Mutating a minibinder against a DUF2147 domain-containing protein

The target is a DUF2147 domain-containing protein from Fulvitalea axinellae, or possibly one domain of it: MRNFLSVFFVLFASVSFAGNPKSKGIAGQWDIKGQNYTAIYQMDAYRGKYYGRLIEYTQAGKTIKGGKEDYFISDVQKSKGGGFIGKFYTPDGKEHKFTLTWKSDTELEAKIDIGGKISVEQWTKRK

The starting design is a 69-residue minibinder: MRSRRARRRAERGLPPMGVGVPSLAVSLELSNKFFDILVRYYDAEDEELDALEEQLIAAFEEILAAASQ

Backbone model:
Amino acid sequence: MRNFLSVFFVLFASVSFAGNPKSKGIAGQWDIKGQNYTAIYQMDAYRGKYYGRLIEYTQAGKTIKGGKEDYFISDVQKSKGGGFIGKFYTPDGKEHKFTLTWKSDTELEAKIDIGGKISVEQWTKRK
Amino acid sequence: MRSRRARRRAERGLPPMGVGVPSLAVSLELSNKFFDILVRYYDAEDEELDALEEQLIAAFEEILAAASQ
């Protein structure tokens, strides 16, 4: 008479995220590419969240310099999908959903949902 | 130097403003109209800020309206 008790080594394959550098913080400066413009944003870490400010913005050969307190991206935090979620403000003062998705170790895709229309930017980490 | 734009905007009860909205423009004309006002807004004196901000909001609303149909 024989027992097959241990055949169900239902093992728990630890689904560890070995080497998860893409989920690292986003603090620092980023080169931004939009549809007909480029920019530089700075993401500052504060109290476990990130806040983004304009360093410069270029369209049609003209460049605007941002101010030190021109934070227009706020409350950015990690999402359960490995990217980030936060808030983006439009000129009319309304708040919109902002998401960042990793494309590589140094590249993010930003999406801003403005009234059902999606504004997209490509972010590349600066050195 | 402090950003006069951010201070004046806060005094009017408005949150900070994003500049990525031109990527919603359905035409180069609307995108350039918004940006031309934005350049003036970033260079403006204190007396001009309220009027330029209202022009920015109106140009943004034109972009939204065009994007909706």

Its arginine-rich N-terminal end meets the target's acidic Glu69 and Asp70. A long binder loop follows, with Gly18 hydrogen-bonding backbone to backbone with target Tyr89, and Val19 resting on target Leu54 and Tyr57. The second helix lies along the target strands bearing Gln59, Lys62 and Ile64, while the third covers target Pro91 and Asp92 and reaches Lys117.

All structures and outcomes here are computed, with no experiment behind them. Each candidate is built on the baseline, the best design so far, and compared with it.

1. The binder bearing methionine in place of Phe35, valine in place of Ile57 and aspartate in place of Ala67 is predicted to underperform the baseline. Met35 trades target Ile64 for Thr63, and the shorter Val57 lets go of target Pro91. Asp67 forms a salt bridge with target Lys117, which apparently cannot offset the altered packing.

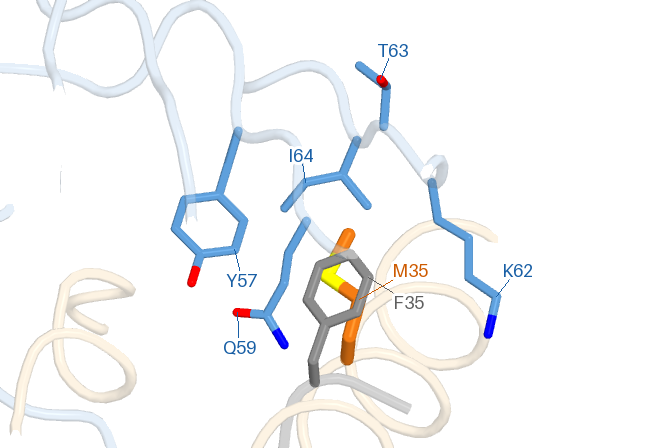
Methionine (new, orange) in place of Phe35 (old, gray), with target Tyr57, Gln59, Lys62, Thr63 and Ile64 in blue. Each close-up shows one of several predicted models, with close polar atoms joined by dashes; some don't hold up in repeat predictions, and the text doesn't count them.

2. With leucine in place of Met1 and threonine in place of Pro15, predicted affinity is about level with the baseline, which stays. Met1 only grazes target Lys68, so there is little to lose, and Thr15 sits against target Tyr89 and Gly93 as proline does.

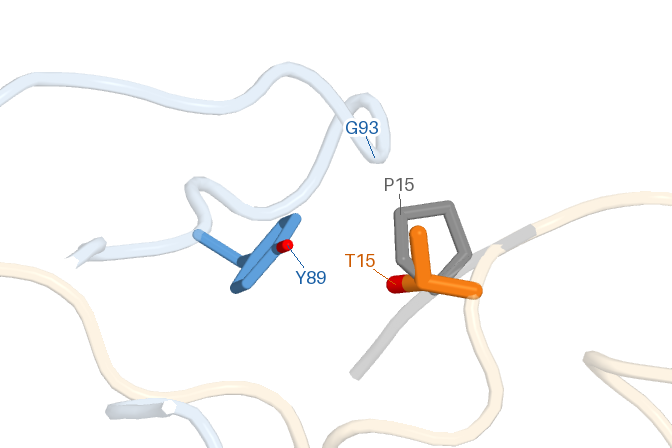
Threonine in place of Pro15, with target Tyr89 and Gly93.

3. Glutamine in place of Met1 is roughly binding-neutral in the model and is not kept. Gln1 finds no stable partner. Binder Ser3 and Arg5 both release target Asp70, which suggests that these polar links count for little.

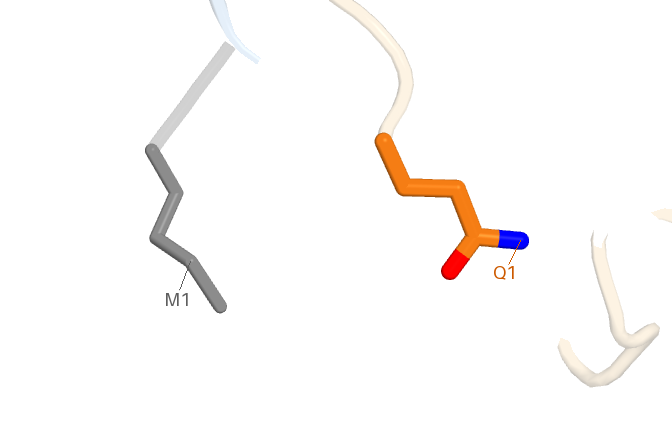
Glutamine in place of Met1, with the old binder laid onto the new pose and no target residue near enough to draw.

4. Alanine in place of Leu24 and glutamate in place of Tyr42 yield a binder predicted to be looser. Leucine lies against target Ile114, Lys117 and Ser119, a patch that alanine is too small to cover. Glu42 keeps target Ile64 but loses the ring's contact with Lys65. Either loss of nonpolar surface could be responsible.

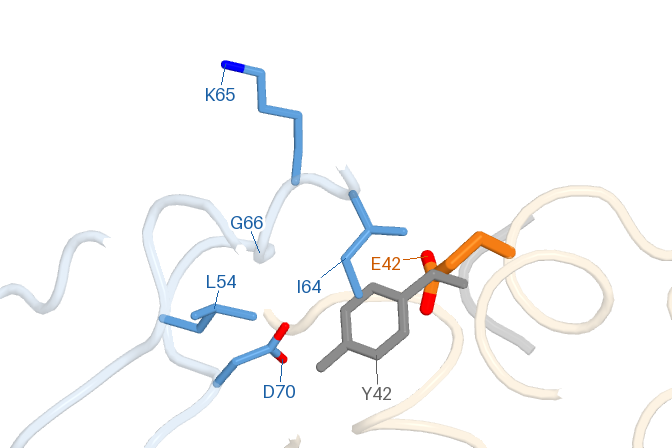
Glutamate in place of Tyr42, with target Leu54, Ile64, Lys65, Gly66 and Asp70.

5. Next come tyrosine in place of Leu24 and arginine in place of Leu38. Predicted verdict: loss. Tyr24 retains only target Ile114 of leucine's partners. Arg38 adds target Tyr57 to its contact with Ile64, but brings a charge to a hydrophobic spot, which may be costly.

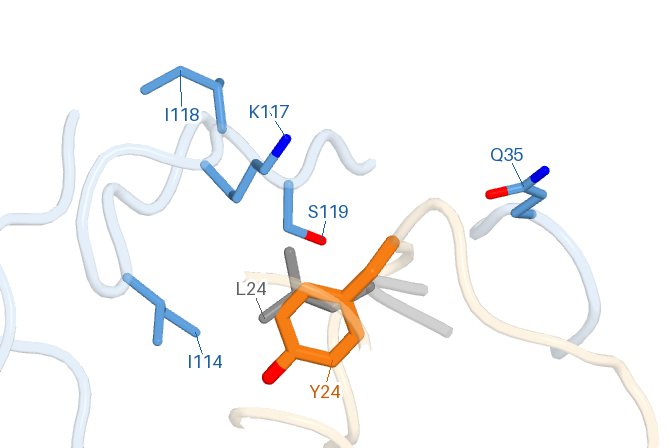
Tyrosine in place of Leu24, with target Gln35, Ile114, Lys117, Ile118 and Ser119.

6. The candidate with asparagine in place of Ser3, phenylalanine in place of Met17 and serine in place of Tyr42 is predicted to fall far below the baseline. The original residues engage target Asp70, Pro91 and the Ile64–Lys65 pair, respectively. The new complex cannot be placed reliably, so its contacts offer no explanation.

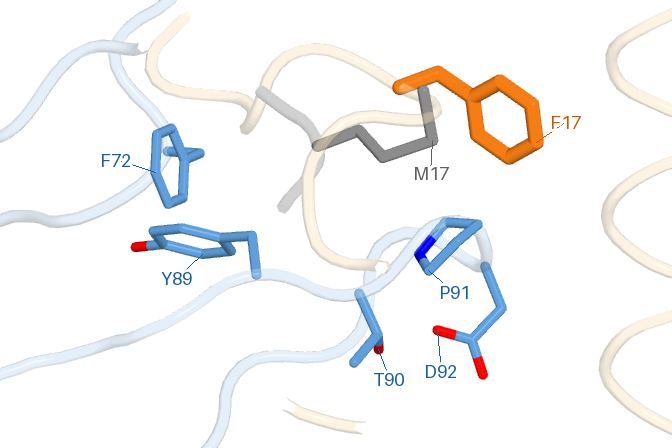
Phenylalanine in place of Met17, with the variant laid onto the earlier pose beside target Phe72 and Tyr89 through Asp92.

7. After aspartate goes in place of Phe60, the binder is expected to lose affinity. The ring covers target Thr90, Pro91, Asp92 and Ile114. Aspartate no longer reaches Ile114 and puts a negative charge beside Asp92. This lone mutation accounts for the loss, probably through both repulsion and thinner packing.

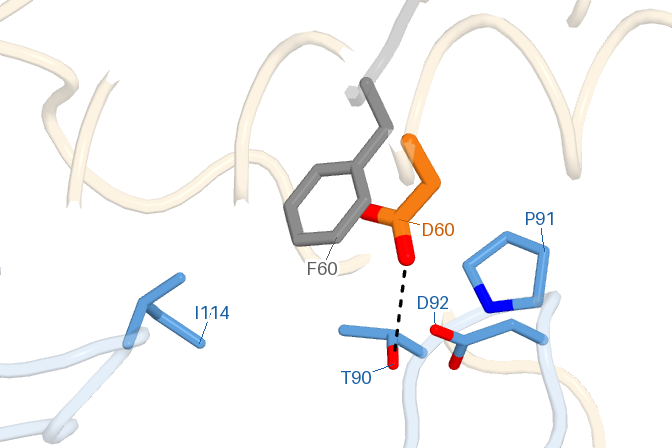
Aspartate in place of Phe60, with target Thr90, Pro91, Asp92 and Ile114.

8. Tryptophan in place of Met17, tyrosine in place of Gly18 and methionine in place of Tyr42 together disfavor binding in the model. Trp17 stays on target Pro91, while Met42 loses target Lys65. Tyr18 reaches target Tyr41, Phe72 and Phe88 but gives up the backbone hydrogen bond to Tyr89. Glycine may be what lets the two backbones pair.

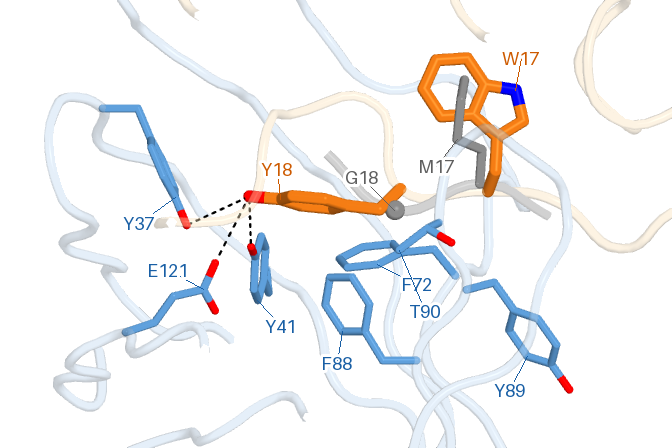
Tyrosine in place of Gly18 and tryptophan in place of Met17, with target residues including Tyr41, Phe72, Phe88 and Tyr89.

9. Valine in place of Ala6 and glutamate in place of Pro22 yield a binder predicted to be tighter. Both original residues only brush the target. Val6 now rests against target Asp70, and Glu22 hydrogen-bonds to target Tyr57, whose hydroxyl suits a carboxylate. Either could supply the gain, and both enter the baseline.

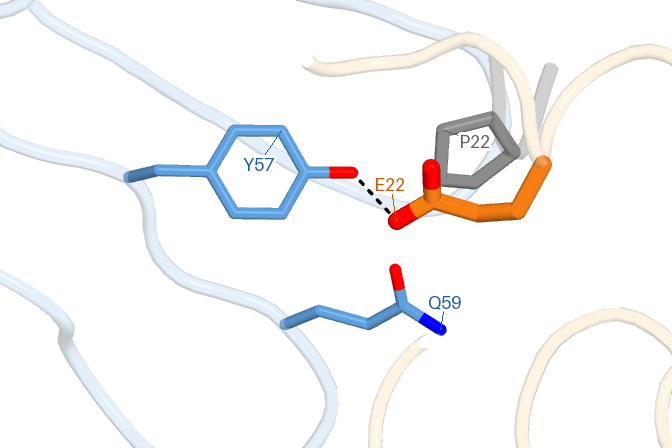
Glutamate in place of Pro22, with target Tyr57 and Gln59.

10. The next mutation is tyrosine in place of Phe34. Predicted verdict: gain. Either ring lies on target Pro91, a common pairing of aromatic and proline rings. No new hydrogen bond appears, and binder Leu24 actually loses contact with target Lys117 and Ser119, so the contacts leave the improvement unexplained. Tyr34 is carried forward.

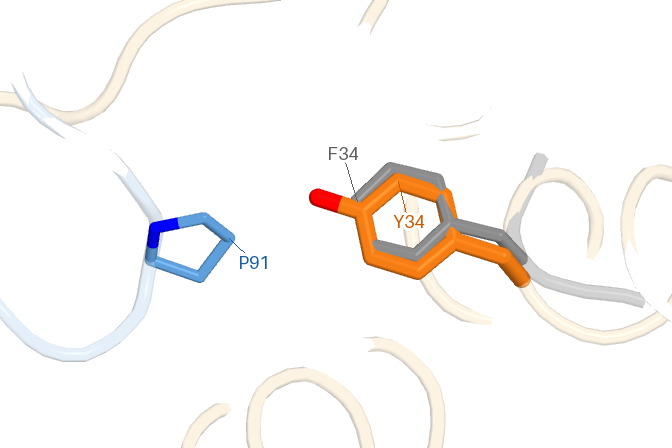
Tyrosine in place of Phe34, with target Pro91.

11. The binder bearing histidine in place of Tyr34, leucine in place of Phe35 and aspartate in place of Ile57 is predicted to trail the baseline by a wide margin. No dependable pose emerges. The mutations shrink two rings or remove them, and put an acid where isoleucine meets target Pro91 and Asp92. Repulsion and lost packing are plausible causes, though unconfirmed.

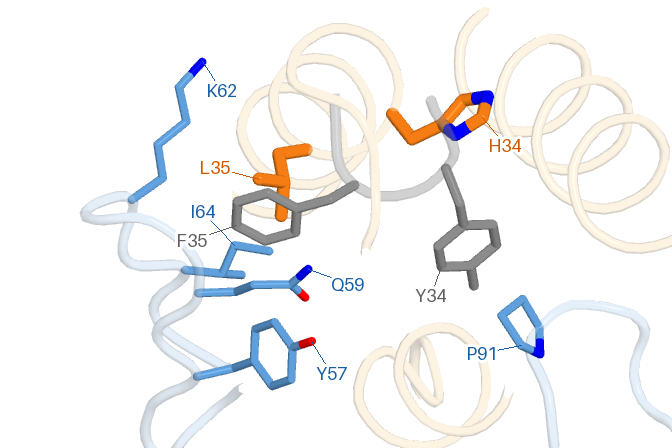
Leucine in place of Phe35 and histidine in place of Tyr34, with target Tyr57, Gln59, Lys62, Ile64 and Pro91.

12. With alanine in place of Val6, glycine in place of Val19 and leucine in place of Glu22, expected affinity drops. Ala6 has little contact with target Asp70. Gly19 vacates the hydrophobic patch of target Tyr41, Leu54 and Tyr57. Leu22 lies against target Tyr37 and Tyr57 but cannot form glutamate's hydrogen bond.

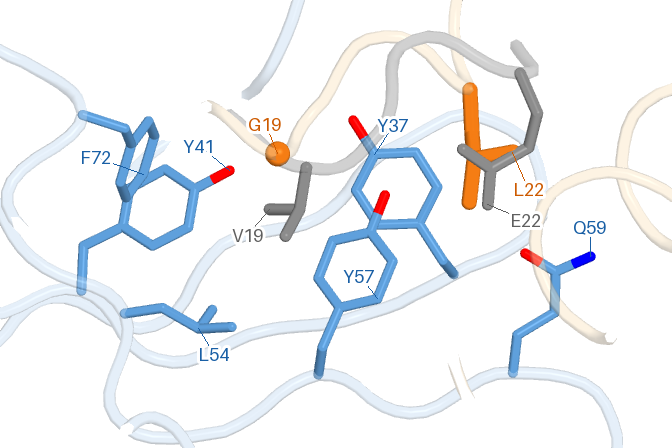
Glycine in place of Val19 and leucine in place of Glu22, with target Tyr37, Tyr41, Leu54, Tyr57, Gln59 and Phe72.

13. Alanine in place of Leu14, phenylalanine in place of Val19 and asparagine in place of Glu22 strongly disfavor predicted binding. Leu14 has little contact to lose, and Asn22 still hydrogen-bonds to target Tyr57. Phe19 exchanges target Tyr41 for Phe72, while binder Val21 comes off target Phe88 and Pro91. The larger ring may be displacing the loop.

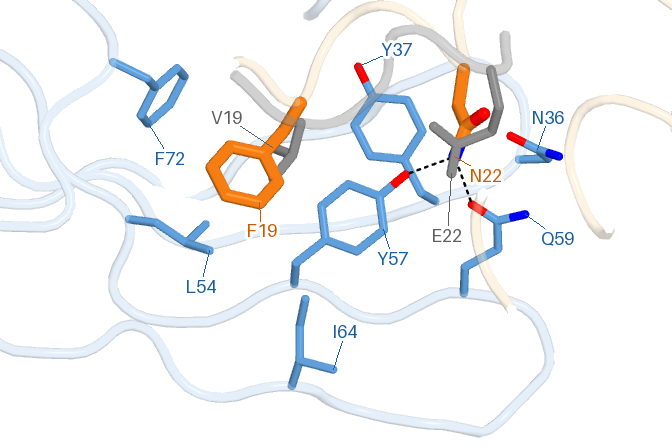
Phenylalanine in place of Val19 and asparagine in place of Glu22, with target residues including Tyr37, Leu54, Tyr57, Gln59 and Phe72.

14. Glycine in place of Val19 and alanine in place of Ser31 yield a much looser binder in the model. Ala31 gains contact with target Asn36 and a backbone hydrogen bond to Gln59. Gly19 again leaves its patch nearly bare, and binder Gly18 loses its pairing with target Tyr89. This suggests that valine helps hold the whole loop in position.

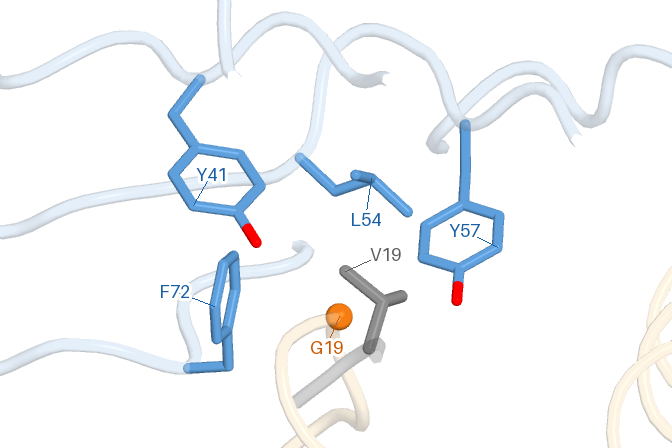
Glycine in place of Val19, with target Tyr41, Leu54, Tyr57 and Phe72.

15. This candidate has aspartate in place of Leu14, arginine in place of Met17 and aspartate in place of Glu22. Predicted verdict: large loss. Arg17 keeps target Pro91 and adds a hydrogen bond to its backbone. Asp22, one carbon shorter than glutamate, loses the bond to target Tyr57. Asp14 makes no lasting contact, and may be unwelcome where leucine skims the target's acidic Asp92.

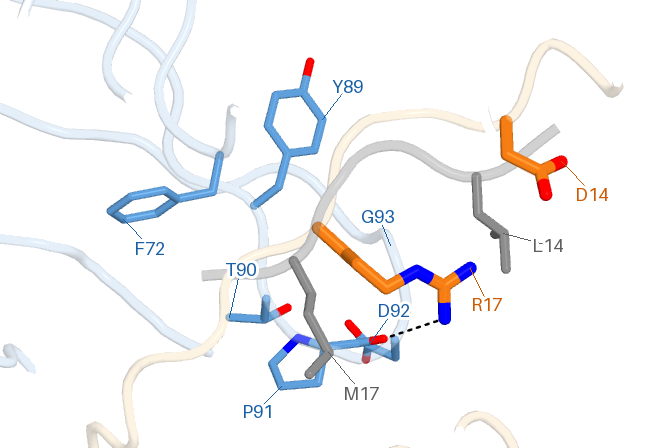
Arginine in place of Met17 and aspartate in place of Leu14, with target Phe72 and Tyr89 through Gly93.

16. The binder bearing alanine in place of Val6, alanine in place of Glu11 and proline in place of Glu45 is predicted to outperform the baseline, and replaces it. Ala6 loosens its contact with target Asp70, and binder positions 11 and 45 have no stable target contact before or after. Binder Met1 and Ser3 gain hydrogen bonds to target Glu69 and Asp70, while Arg5 loses its salt bridge. The contacts do not clearly explain the gain; reduced negative charge or a steadier binder fold might.

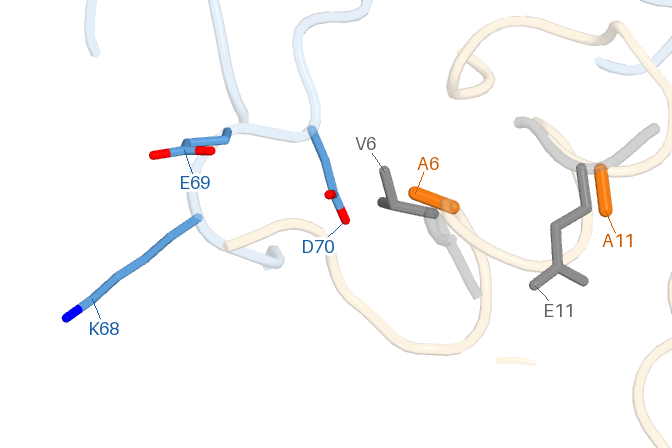
Alanine in place of Val6 and of Glu11, with target Lys68, Glu69 and Asp70.

17. With isoleucine in place of Met1, phenylalanine in place of Ser31 and tryptophan in place of Phe60, expected affinity falls sharply. Ile1 keeps the backbone bond to target Glu69. Phe31 trades a hydrogen bond to target Gln59 for packing, and Trp60 adds target Ile114 and a hydrogen bond to Asp92. However, binder Val19 loses target Tyr41 and binder Val21 loses target Pro91, so the extra bulk may unseat the loop.

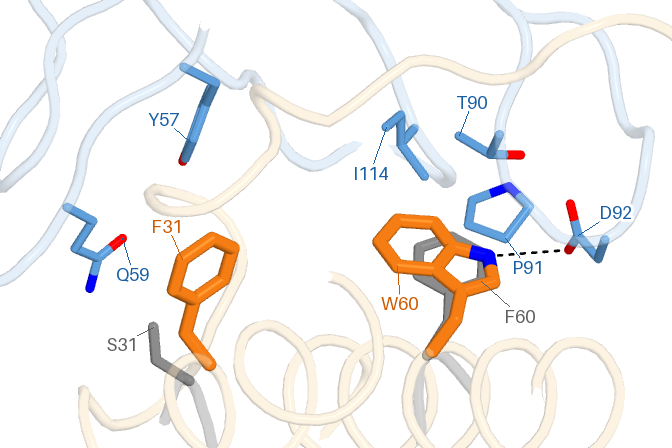
Tryptophan in place of Phe60 and phenylalanine in place of Ser31, with target Tyr57, Gln59, Thr90, Pro91, Asp92 and Ile114.

18. Tyrosine in place of both Leu24 and Ala67 heavily disfavors binding in the model. Tyr24 abandons leucine's patch for target Val120. Tyr67 takes over target Ile114 and Lys117 but lacks alanine's backbone hydrogen bond to Lys117. The two rings may compete for room, and binder Val19 and Val21 lose the same contacts as in the previous candidate.

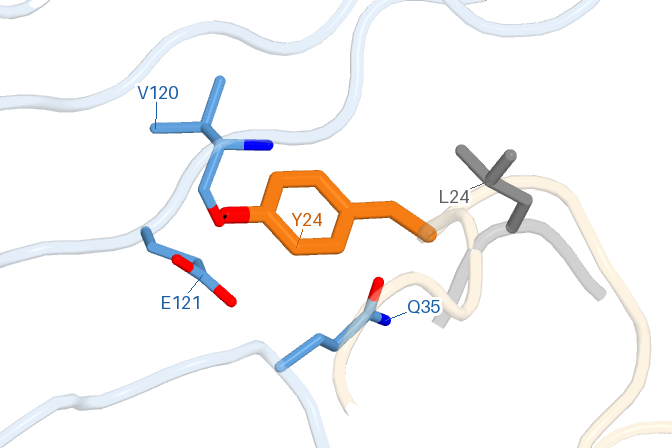
Tyrosine in place of Leu24, with the old binder laid onto the new pose beside target Gln35, Val120 and Glu121.

19. Aspartate in place of Val19 and tyrosine in place of Phe60 yield a binder predicted to be far looser. Tyr60 keeps phenylalanine's partners, whereas Asp19 retains only target Leu54, and the pose shifts. A charge on that hydrophobic patch is the likelier cause, though neither mutation is tested alone.

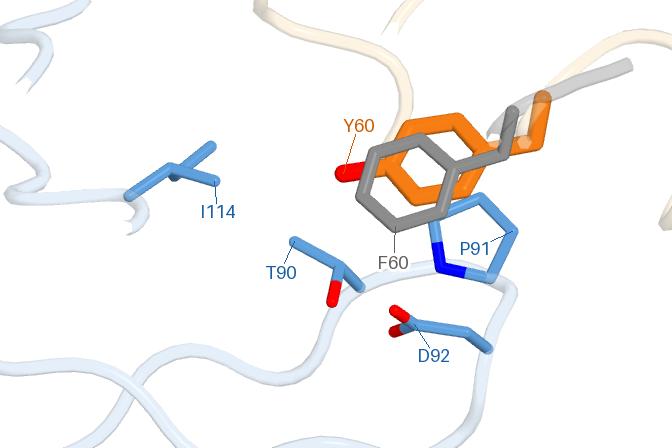
Tyrosine in place of Phe60, with target Thr90, Pro91, Asp92 and Ile114.

The best design overall is candidate 16: MRSRRARRRAARGLPPMGVGVESLAVSLELSNKYFDILVRYYDAPDEELDALEEQLIAAFEEILAAASQ

It differs from the start by Ala11, Glu22, Tyr34 and Pro45. It is predicted to bind far better than the starting design, with a confidently modelled interface.

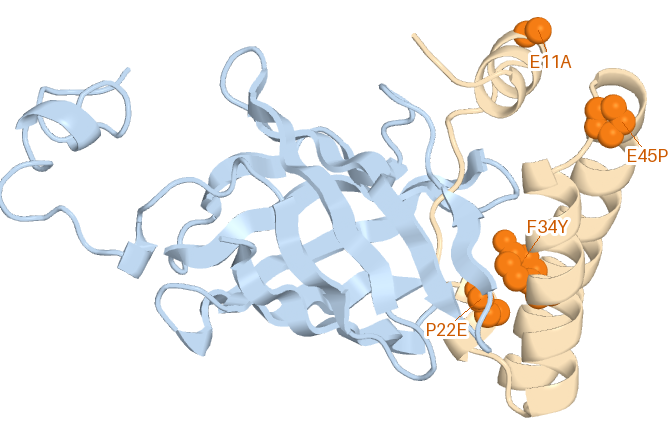
The final complex, with the target pale blue, the binder pale orange and the side chains that differ from the start as orange spheres.

Against this target, the predictions favor a closely fitted loop flanked by nonpolar helix contacts. In the binder's loop, they favor glycine at 18 for backbone pairing with target Tyr89, valine at 19 on target Tyr41, Leu54 and Tyr57, and valine at 21 on target Phe88 and Pro91. They also favor glutamate at 22, long enough to bond with target Tyr57, and leucine at 24 on target Ile114, Lys117 and Ser119.

Around target Pro91, the favored binder residues are Met17, Tyr34, Ile57 and Phe60. Binder Phe35, Leu38 and Tyr42 cover the target strands from Tyr57 to Lys65, and small residues at binder positions 31 and 67 hydrogen-bond to target Gln59 and Lys117. Binder positions 1 and 15 appear more tolerant.

The predictions argue against acids near target Asp92, against shrinking, enlarging or charging binder Val19, and against bulky rings that add local contacts while disturbing the loop. Single mutations directly support Tyr34 and the avoidance of aspartate at 60; the other preferences are largely inferred from combined changes and modelled contacts.